# Nanobody replacements against an Alicyclobacillaceae spore coat protein

The target is a spore coat protein from Alicyclobacillaceae: MACTEALLDALTQTHRALMAYSRCLDVLEDKEERDRFEQVCVDLATQAKTLQDHLLGYALYWGHGRGDVKGSDPA

The starting nanobody and first baseline, numbered sequentially: QVQLQESGGGLVQAGGSLKLSCTASGLTLDYFSVGWFRQIARKKREFVASITSIDGITNYLDSVKGRFIISRDDAKNTLYLQMNSLKPEDTAVYYCAARFASKGLRDPDRYSYWGQGTQVTVSS

Structure prediction before any mutation:
């Protein structure tokens, strides 16, 4: 329960970081700098996927949903 | 170690169809914009199609619009290009590419990750 909420928060913050890098990469003209930040985004996106897969595993393992919980928003 | 690997190229008669695949490893494709480019000898790589990461917006070279369909299957970490009504001028080496951003998708110099290419040959 508490760990799941913390991991949902971690995923939200990771997506926010990816969005910030995307804005930078949209305007960055130097190829070497772009390539460096692209690799940062590769690594961070992999971590985001790991968090998503882990959270999905919790949902499947737990066996019941959050059907009556309103207002849950990972973003 | 990001790797993009194309497959599905080959020989086909004019009017035929091919479906190209591009499988990624070391990179989670869902977060990346991806594109297909093609190269005829001694020319720069030409944009063919792209699909953005978040909203799935597609864009096509005018000469392939209506004949080629780009798609992605993020569960398989794979990008596709369905090529229909093929013409001899579509003969080229086809490359897939990926970048983390949504702009500049027509410019090959803005992509950081590339596959090795797969040959498509369309006979008349």
């Amino acid at each position: 329960m508490a760990c799941t909420e913390a991991l949902l928060d971690a995923l939200t913050q990771t997506h926010r970081a990816l969005m910030a890098y995307s804005r930078c990469l949209d305007v960055l003209e130097d190829k070497e700098e772009r390539d460096r930040f692209e690799q940062v985004c590769v690594d961070l996106a992999t971590q985001a996927k790991t968090l998503q897969d882990h959270l999905l595993g919790y949902a499947l393992y737990w066996g019941h949903g959050r059907g009556d919980v309103k207002g849950s928003d990972p973003a | 170690q990001v790797q993009l690997q194309e497959s599905g190229g080959g020989l086909v008669q004019a009017g035929g169809s091919l479906k190209l695949s591009c499988t990624a490893s070391g990179l989670t494709l869902d977060y990346f914009s991806v594109g297909w480019f093609r190269q005829i000898a001694r020319k720069k790589r030409e944009f063919v199609a792209s699909i953005t990461s978040i909203d799935g917006i597609t864009n096509y070279l005018d000469s392939v619009k209506g004949r080629f369909i780009i798609s992605r299957d993020d569960a398989k970490n794979t990008l596709y290009l369905q090529m229909n009504s093929l013409k001899p001028e579509d003969t080229a080496v086809y490359y897939c590419a990926a970048r983390f951003a949504s702009k500049g998708l027509r410019d090959p110099d803005r992509y950081s990750y590339w596959g090795q290419g797969t040959q498509v040959t369309v006979s008349s």

All structures and binding outcomes here are computed predictions, and none has been measured.

## D109Y/R110P

D109Y/R110P, in CDR3, is a predicted loss. In the baseline, the binder's Asp109 backbone hydrogen-bonds to target Arg34, and its Arg110 bonds to the backbone of target Leu25 and Leu28. The mutant cannot be placed reliably. Proline cannot donate those bonds and may also distort the loop.

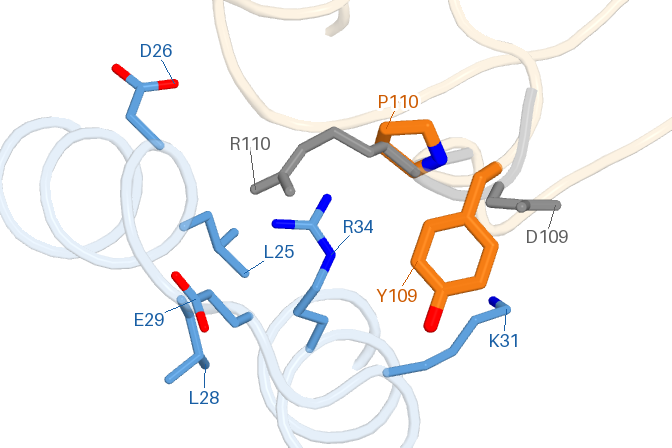
R110P and D109Y, with old side chains gray and new ones orange, beside target Leu25, Leu28 and Arg34 in blue. Throughout, dashed lines are the polar contacts of just the one model drawn; the text counts only contacts that most of the models share.

## L27F/F100Q/R110Q

L27F/F100Q/R110Q is expected to be a weaker binder. In CDR1, Phe27 extends its packing from target Val42 to Ala45 and Thr46, but Tyr31 loses its hydrogen bonds to target His15 and Gln52. In CDR3, Gln100 gains backbone bonds while giving up phenylalanine's contact with target Leu25, and Gln110 loses arginine's bonds. These losses probably outweigh the additions.

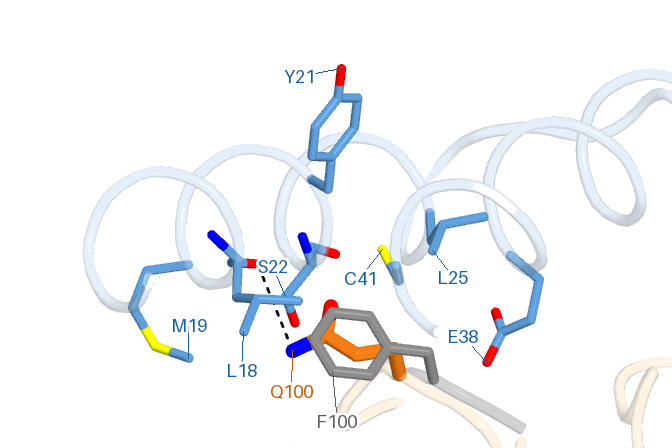
F100Q among target Leu18, Ser22, Leu25 and Cys41.

## G26F/Y31F/F100M

A large predicted loss follows from G26F/Y31F/F100M. In the baseline, binder Gly26 only grazes target Val42, Tyr31 bonds to target His15 and Gln52, and Phe100 rests on target Leu18 and Leu25. Removing the tyrosine hydroxyl is a plausible cost, but the mutant's position is uncertain and its replacements cannot be separated.

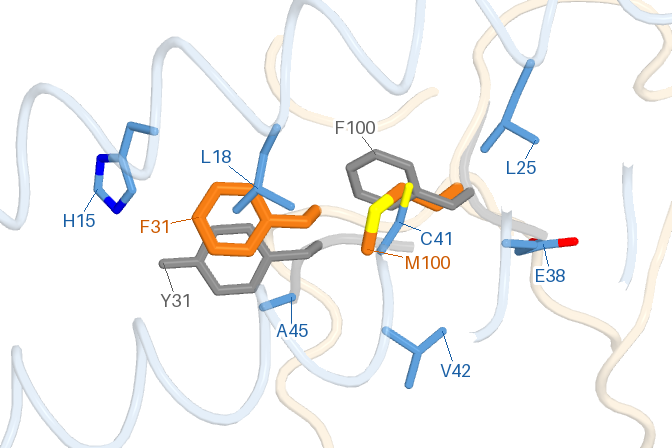
F100M and Y31F with target His15, Leu18, Leu25 and Cys41.

## G26T/Y31Q/R110F

G26T/Y31Q/R110F is expected to hurt badly. No dependable arrangement of the complex emerges. The binder gives up Arg110's hydrogen bonds and the Tyr31 ring, which lies against target His15, Leu18, Ala45 and Ala48. Glutamine can form hydrogen bonds but probably covers that surface poorly.

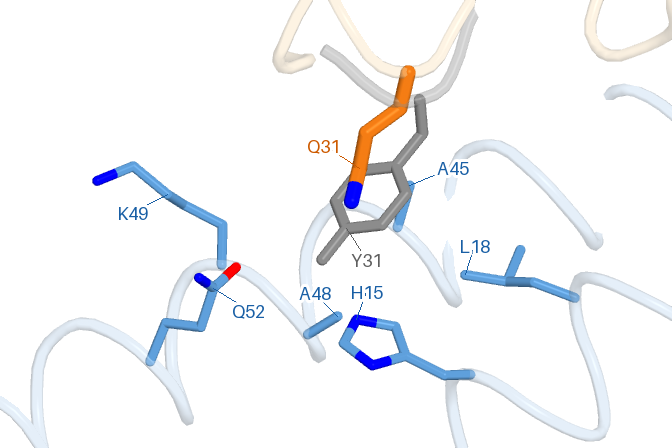
Y31Q beside target His15, Leu18, Ala45 and Gln52.

## R110K/Y111R

For R110K/Y111R, the predicted loss is large. Binder Tyr111 only brushes target Lys31, and arginine there adds positive charge near target Lys31 and Arg34. Lysine at 110 may also fail to reproduce arginine's backbone bonds. Both ideas are tentative, since the mutant has no trustworthy placement.

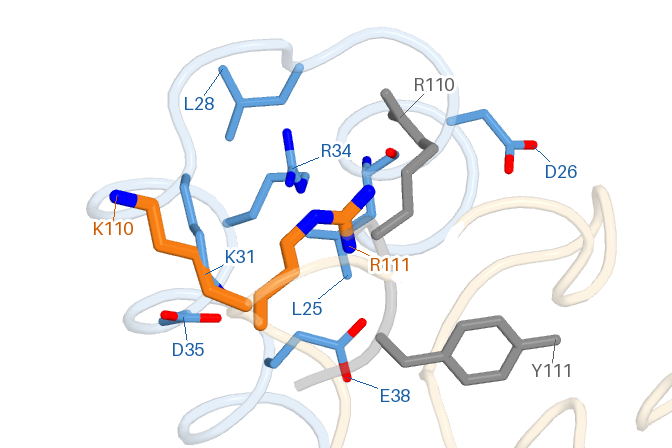
R110K and Y111R overlaid on the baseline's pose, near target Leu28, Lys31 and Arg34.

## Y31K/F32P/F100W

Y31K/F32P/F100W is expected to be a much weaker binder. It alters the binder's aromatic contacts at Tyr31, at Phe32 on target Val42, and at Phe100 between the target helices. How the mutant would sit is unresolved. Lost CDR1 packing, backbone strain from proline or crowding by tryptophan could each contribute.

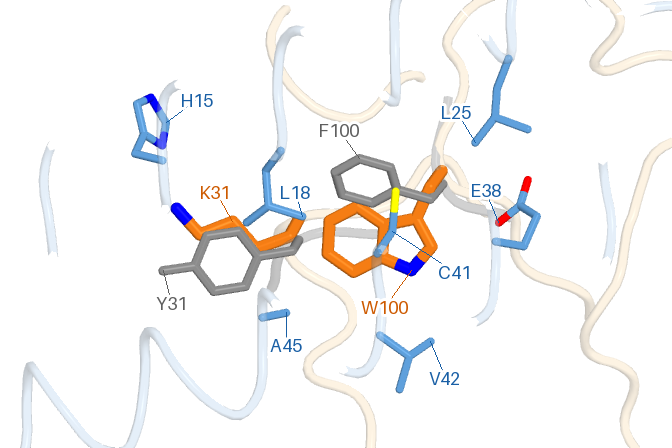
F100W and Y31K with target His15, Leu18, Leu25 and Val42.

## S112H

The CDR3 replacement S112H is expected to hurt. Like serine, histidine hydrogen-bonds to target Asp35 and lies against Glu38, and it adds packing against Asp35. The contacts do not explain the loss.

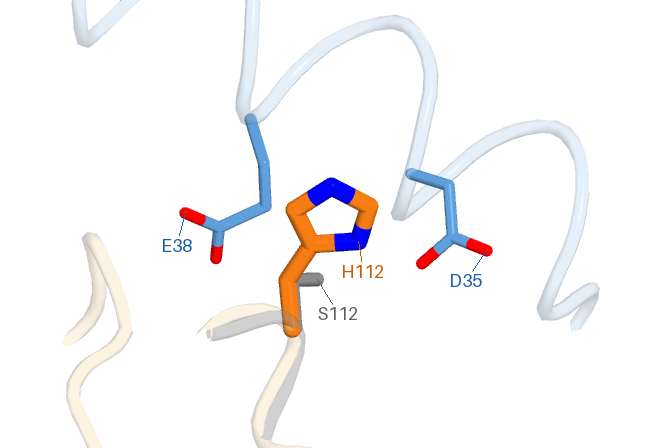
S112H next to target Asp35 and Glu38.

## F32Y/S102K/Y113K

F32Y/S102K/Y113K gives a large predicted loss. In the baseline, binder Phe32 and Tyr113 both touch target Val42, Tyr113 also meets target Glu38 and Gln39, and the Ser102 backbone bonds to target Asp26. The mutant cannot be positioned with confidence, but a new hydroxyl and a charged lysine may be poor neighbours for the nonpolar valine.

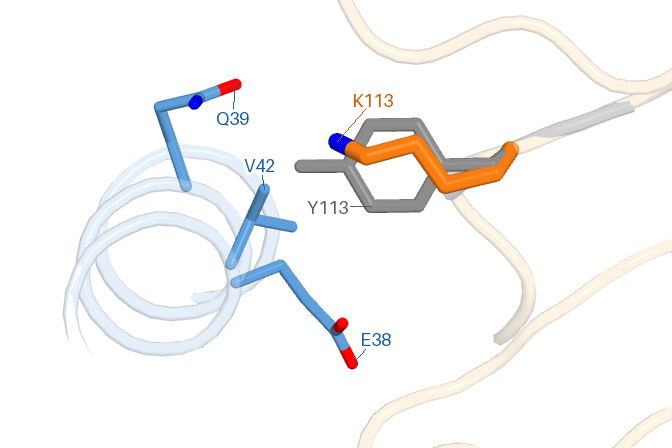
Y113K overlaid on the baseline's pose, beside target Glu38, Gln39 and Val42.

## F100M

F100M alone is a predicted gain and becomes the baseline. Methionine keeps the packing against target Leu18, Ser22, Leu25 and Cys41, and its backbone still bonds to Glu38. With the partners unchanged, a better fit by the flexible side chain is only an inference. The earlier G26F/Y31F/F100M loss now points toward its CDR1 replacements.

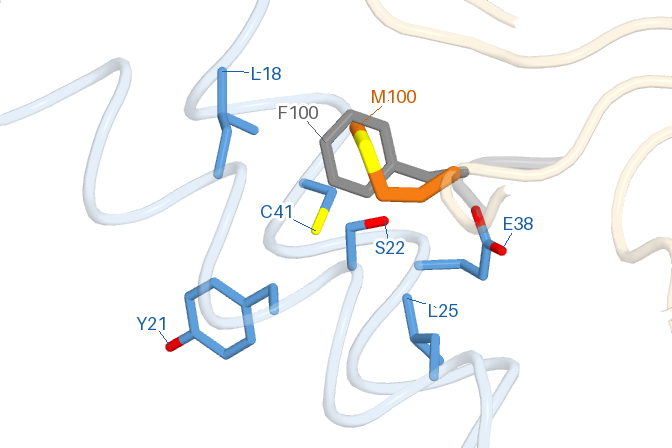
F100M among target Leu18, Ser22, Leu25 and Cys41.

## S102I

S102I leaves predicted binding about unchanged and is not kept. Position 102 loses its backbone bond to target Asp26, while binder Arg110 gains a bond to that residue's backbone. The two changes may cancel.

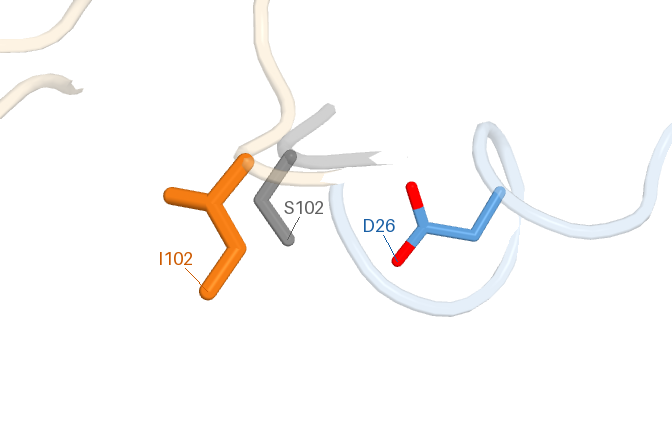
S102I beside target Asp26.

## D30T/Y113L

D30T/Y113L is expected to hurt severely. Binder Thr30 loses aspartate's salt bridge to target Lys49, and Leu113 makes no lasting contact where tyrosine met target Glu38, Gln39 and Val42. The nanobody shifts, taking its Val2 off target Val42 and its Tyr31 off target Ala45 and Ala48. New CDR1 contacts with target Ala45 and Thr46 apparently do not compensate.

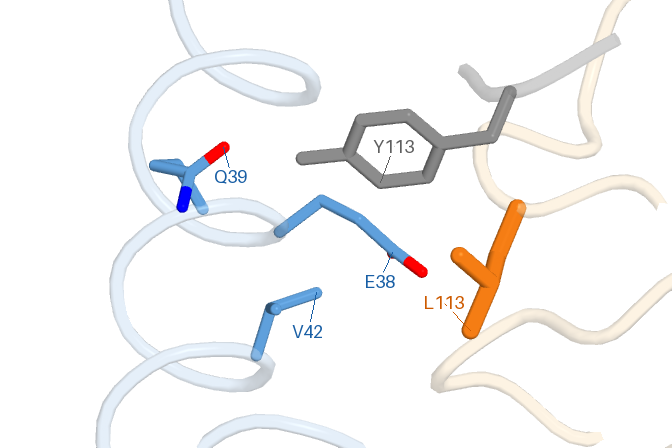
Y113L with target Glu38, Gln39 and Val42.

## S102Q/R110W/Y113F

S102Q/R110W/Y113F is expected to be a stronger binder, and all three replacements join the baseline. Binder Trp110 trades a hydrogen bond for packing against target Val27, Leu28, Glu29 and Arg34, and removes a positive charge close to that arginine. Binder Gln102 retains the backbone bond to target Asp26, while Phe113 stays on target Glu38 and Val42 without bonding to Gln39. Broader packing and less repulsion could explain the gain, though no replacement is isolated.

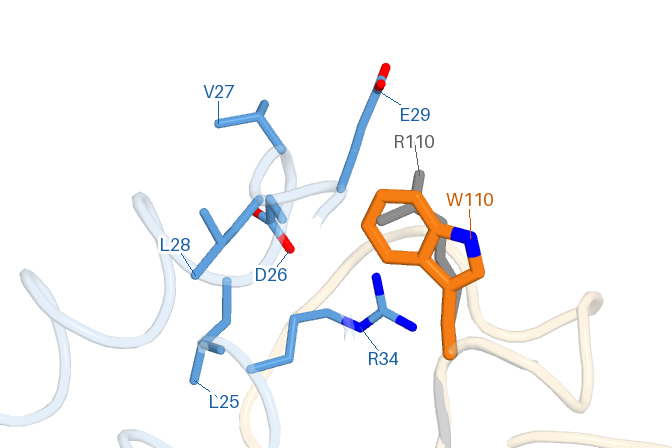
R110W near target Val27, Leu28, Glu29 and Arg34.

## D30E/A101G

D30E/A101G brings a predicted gain, and both replacements are carried forward. Each loses direct contact: binder Glu30 lacks the salt bridge to target Lys49, and Gly101 only skims target Leu25 and Asp26, where alanine packed. However, binder Arg99 gains a salt bridge to target Asp26, Met100 gains a backbone bond to target Ser22, and Trp110 exchanges target Val27 and Glu29 for Asp26. CDR3 may be settling into a better fit, but either replacement could be responsible.

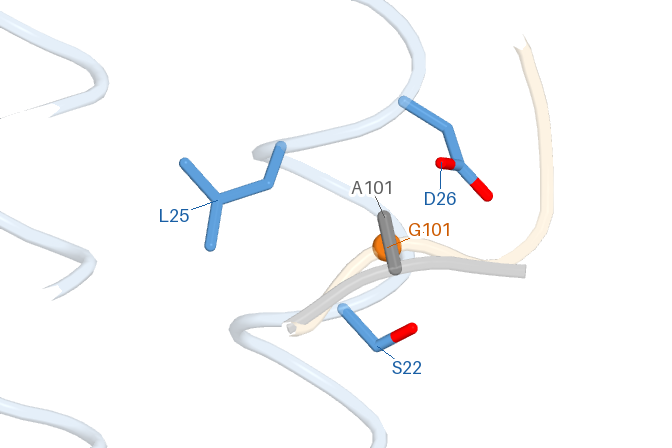
A101G beside target Ser22, Leu25 and Asp26.

## Y31I/F32V/K103G

Y31I/F32V/K103G is expected to be a far weaker binder. Smaller branched side chains replace the CDR1 rings that cover target Leu18, Val42 and Ala45, and isoleucine cannot make tyrosine's hydrogen bonds. Glycine removes the binder's Lys103 side chain from target Asp26. The modelled complex is unreliable, so lost packing is only a likely cause.

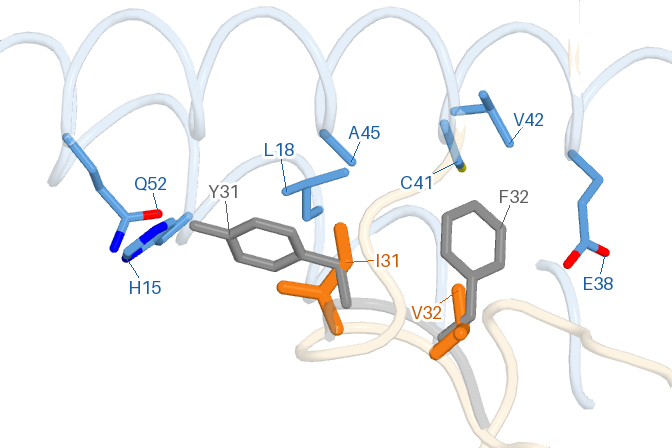
Y31I and F32V with target His15, Leu18, Val42 and Gln52.

## F32L/G101S

F32L/G101S amounts to a large predicted loss. Binder Leu32 no longer holds contact with target Val42. Binder Ser101 adds a hydrogen bond to target Asp26, but neighbouring Met100 loses both its packing and its bond with target Ser22. The missing ring, a disturbed CDR3 or both may be the cause.

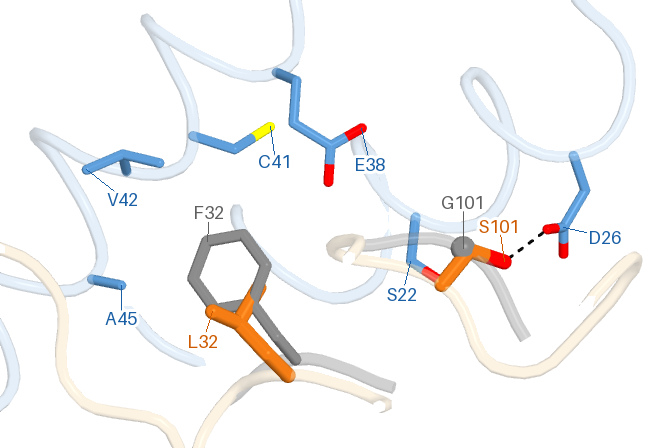
G101S and F32L with target Ser22, Asp26 and Val42.

## R99G/G101N

R99G/G101N is predicted to be roughly neutral, so the baseline stays. Glycine removes binder Arg99's bonds to target Leu25 and Asp26, along with its like charge near target Arg34. Binder Asn101 now lies against target Leu25 and Asp26, and Phe32 reaches target Cys41. These effects appear to balance.

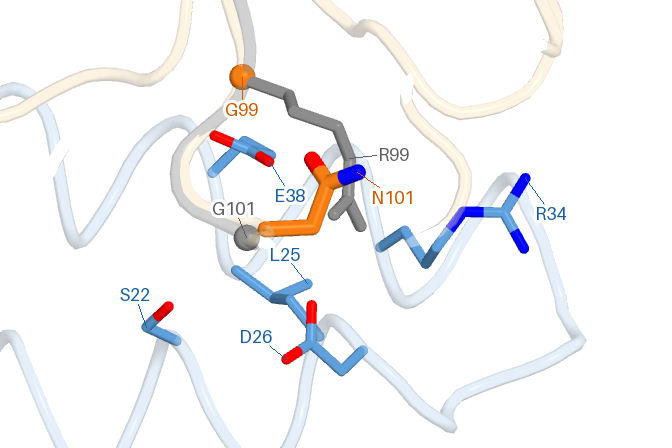
G101N and R99G near target Leu25, Asp26 and Arg34.

## D30E/F100M/A101G/S102Q/R110W/Y113F

The best design overall has a confidently modelled interface and is a large predicted gain over the start: QVQLQESGGGLVQAGGSLKLSCTASGLTLEYFSVGWFRQIARKKREFVASITSIDGITNYLDSVKGRFIISRDDAKNTLYLQMNSLKPEDTAVYYCAARMGQKGLRDPDWYSFWGQGTQVTVSS

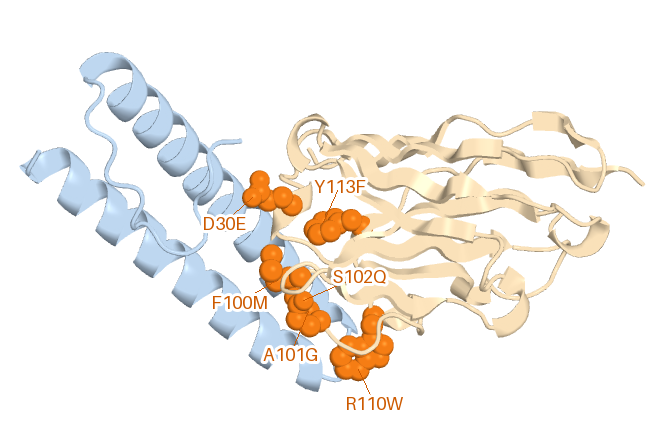
The final complex, with the target pale blue, the binder pale orange and the side chains that differ from the start as orange spheres.

## What the target wants from a binder

The predictions favor aromatic and nonpolar side chains across the target's helices. In CDR1, they favor Tyr31, which combines packing with hydrogen bonds to target His15 and Gln52, and Phe32 on target Val42. Every mutant that changes either is a large predicted loss, although each carries other replacements too.

In CDR3, they favor methionine at 100 among target Leu18, Leu25 and Cys41, serine over histidine at 112, and an aromatic ring at 113, whose hydroxyl seems dispensable. Binder Trp110 beside target Arg34 and Gly101 near target Asp26 are favored in the combinations tried, with the backbone at 102 and 103 bonding to that aspartate. The salt bridges from binder positions 30 and 99 appear replaceable.

The predictions argue against stripping the rings from binder positions 31, 32 and 113 and, more tentatively, against proline at 32 or 110 and extra positive charge near target Lys31 and Arg34.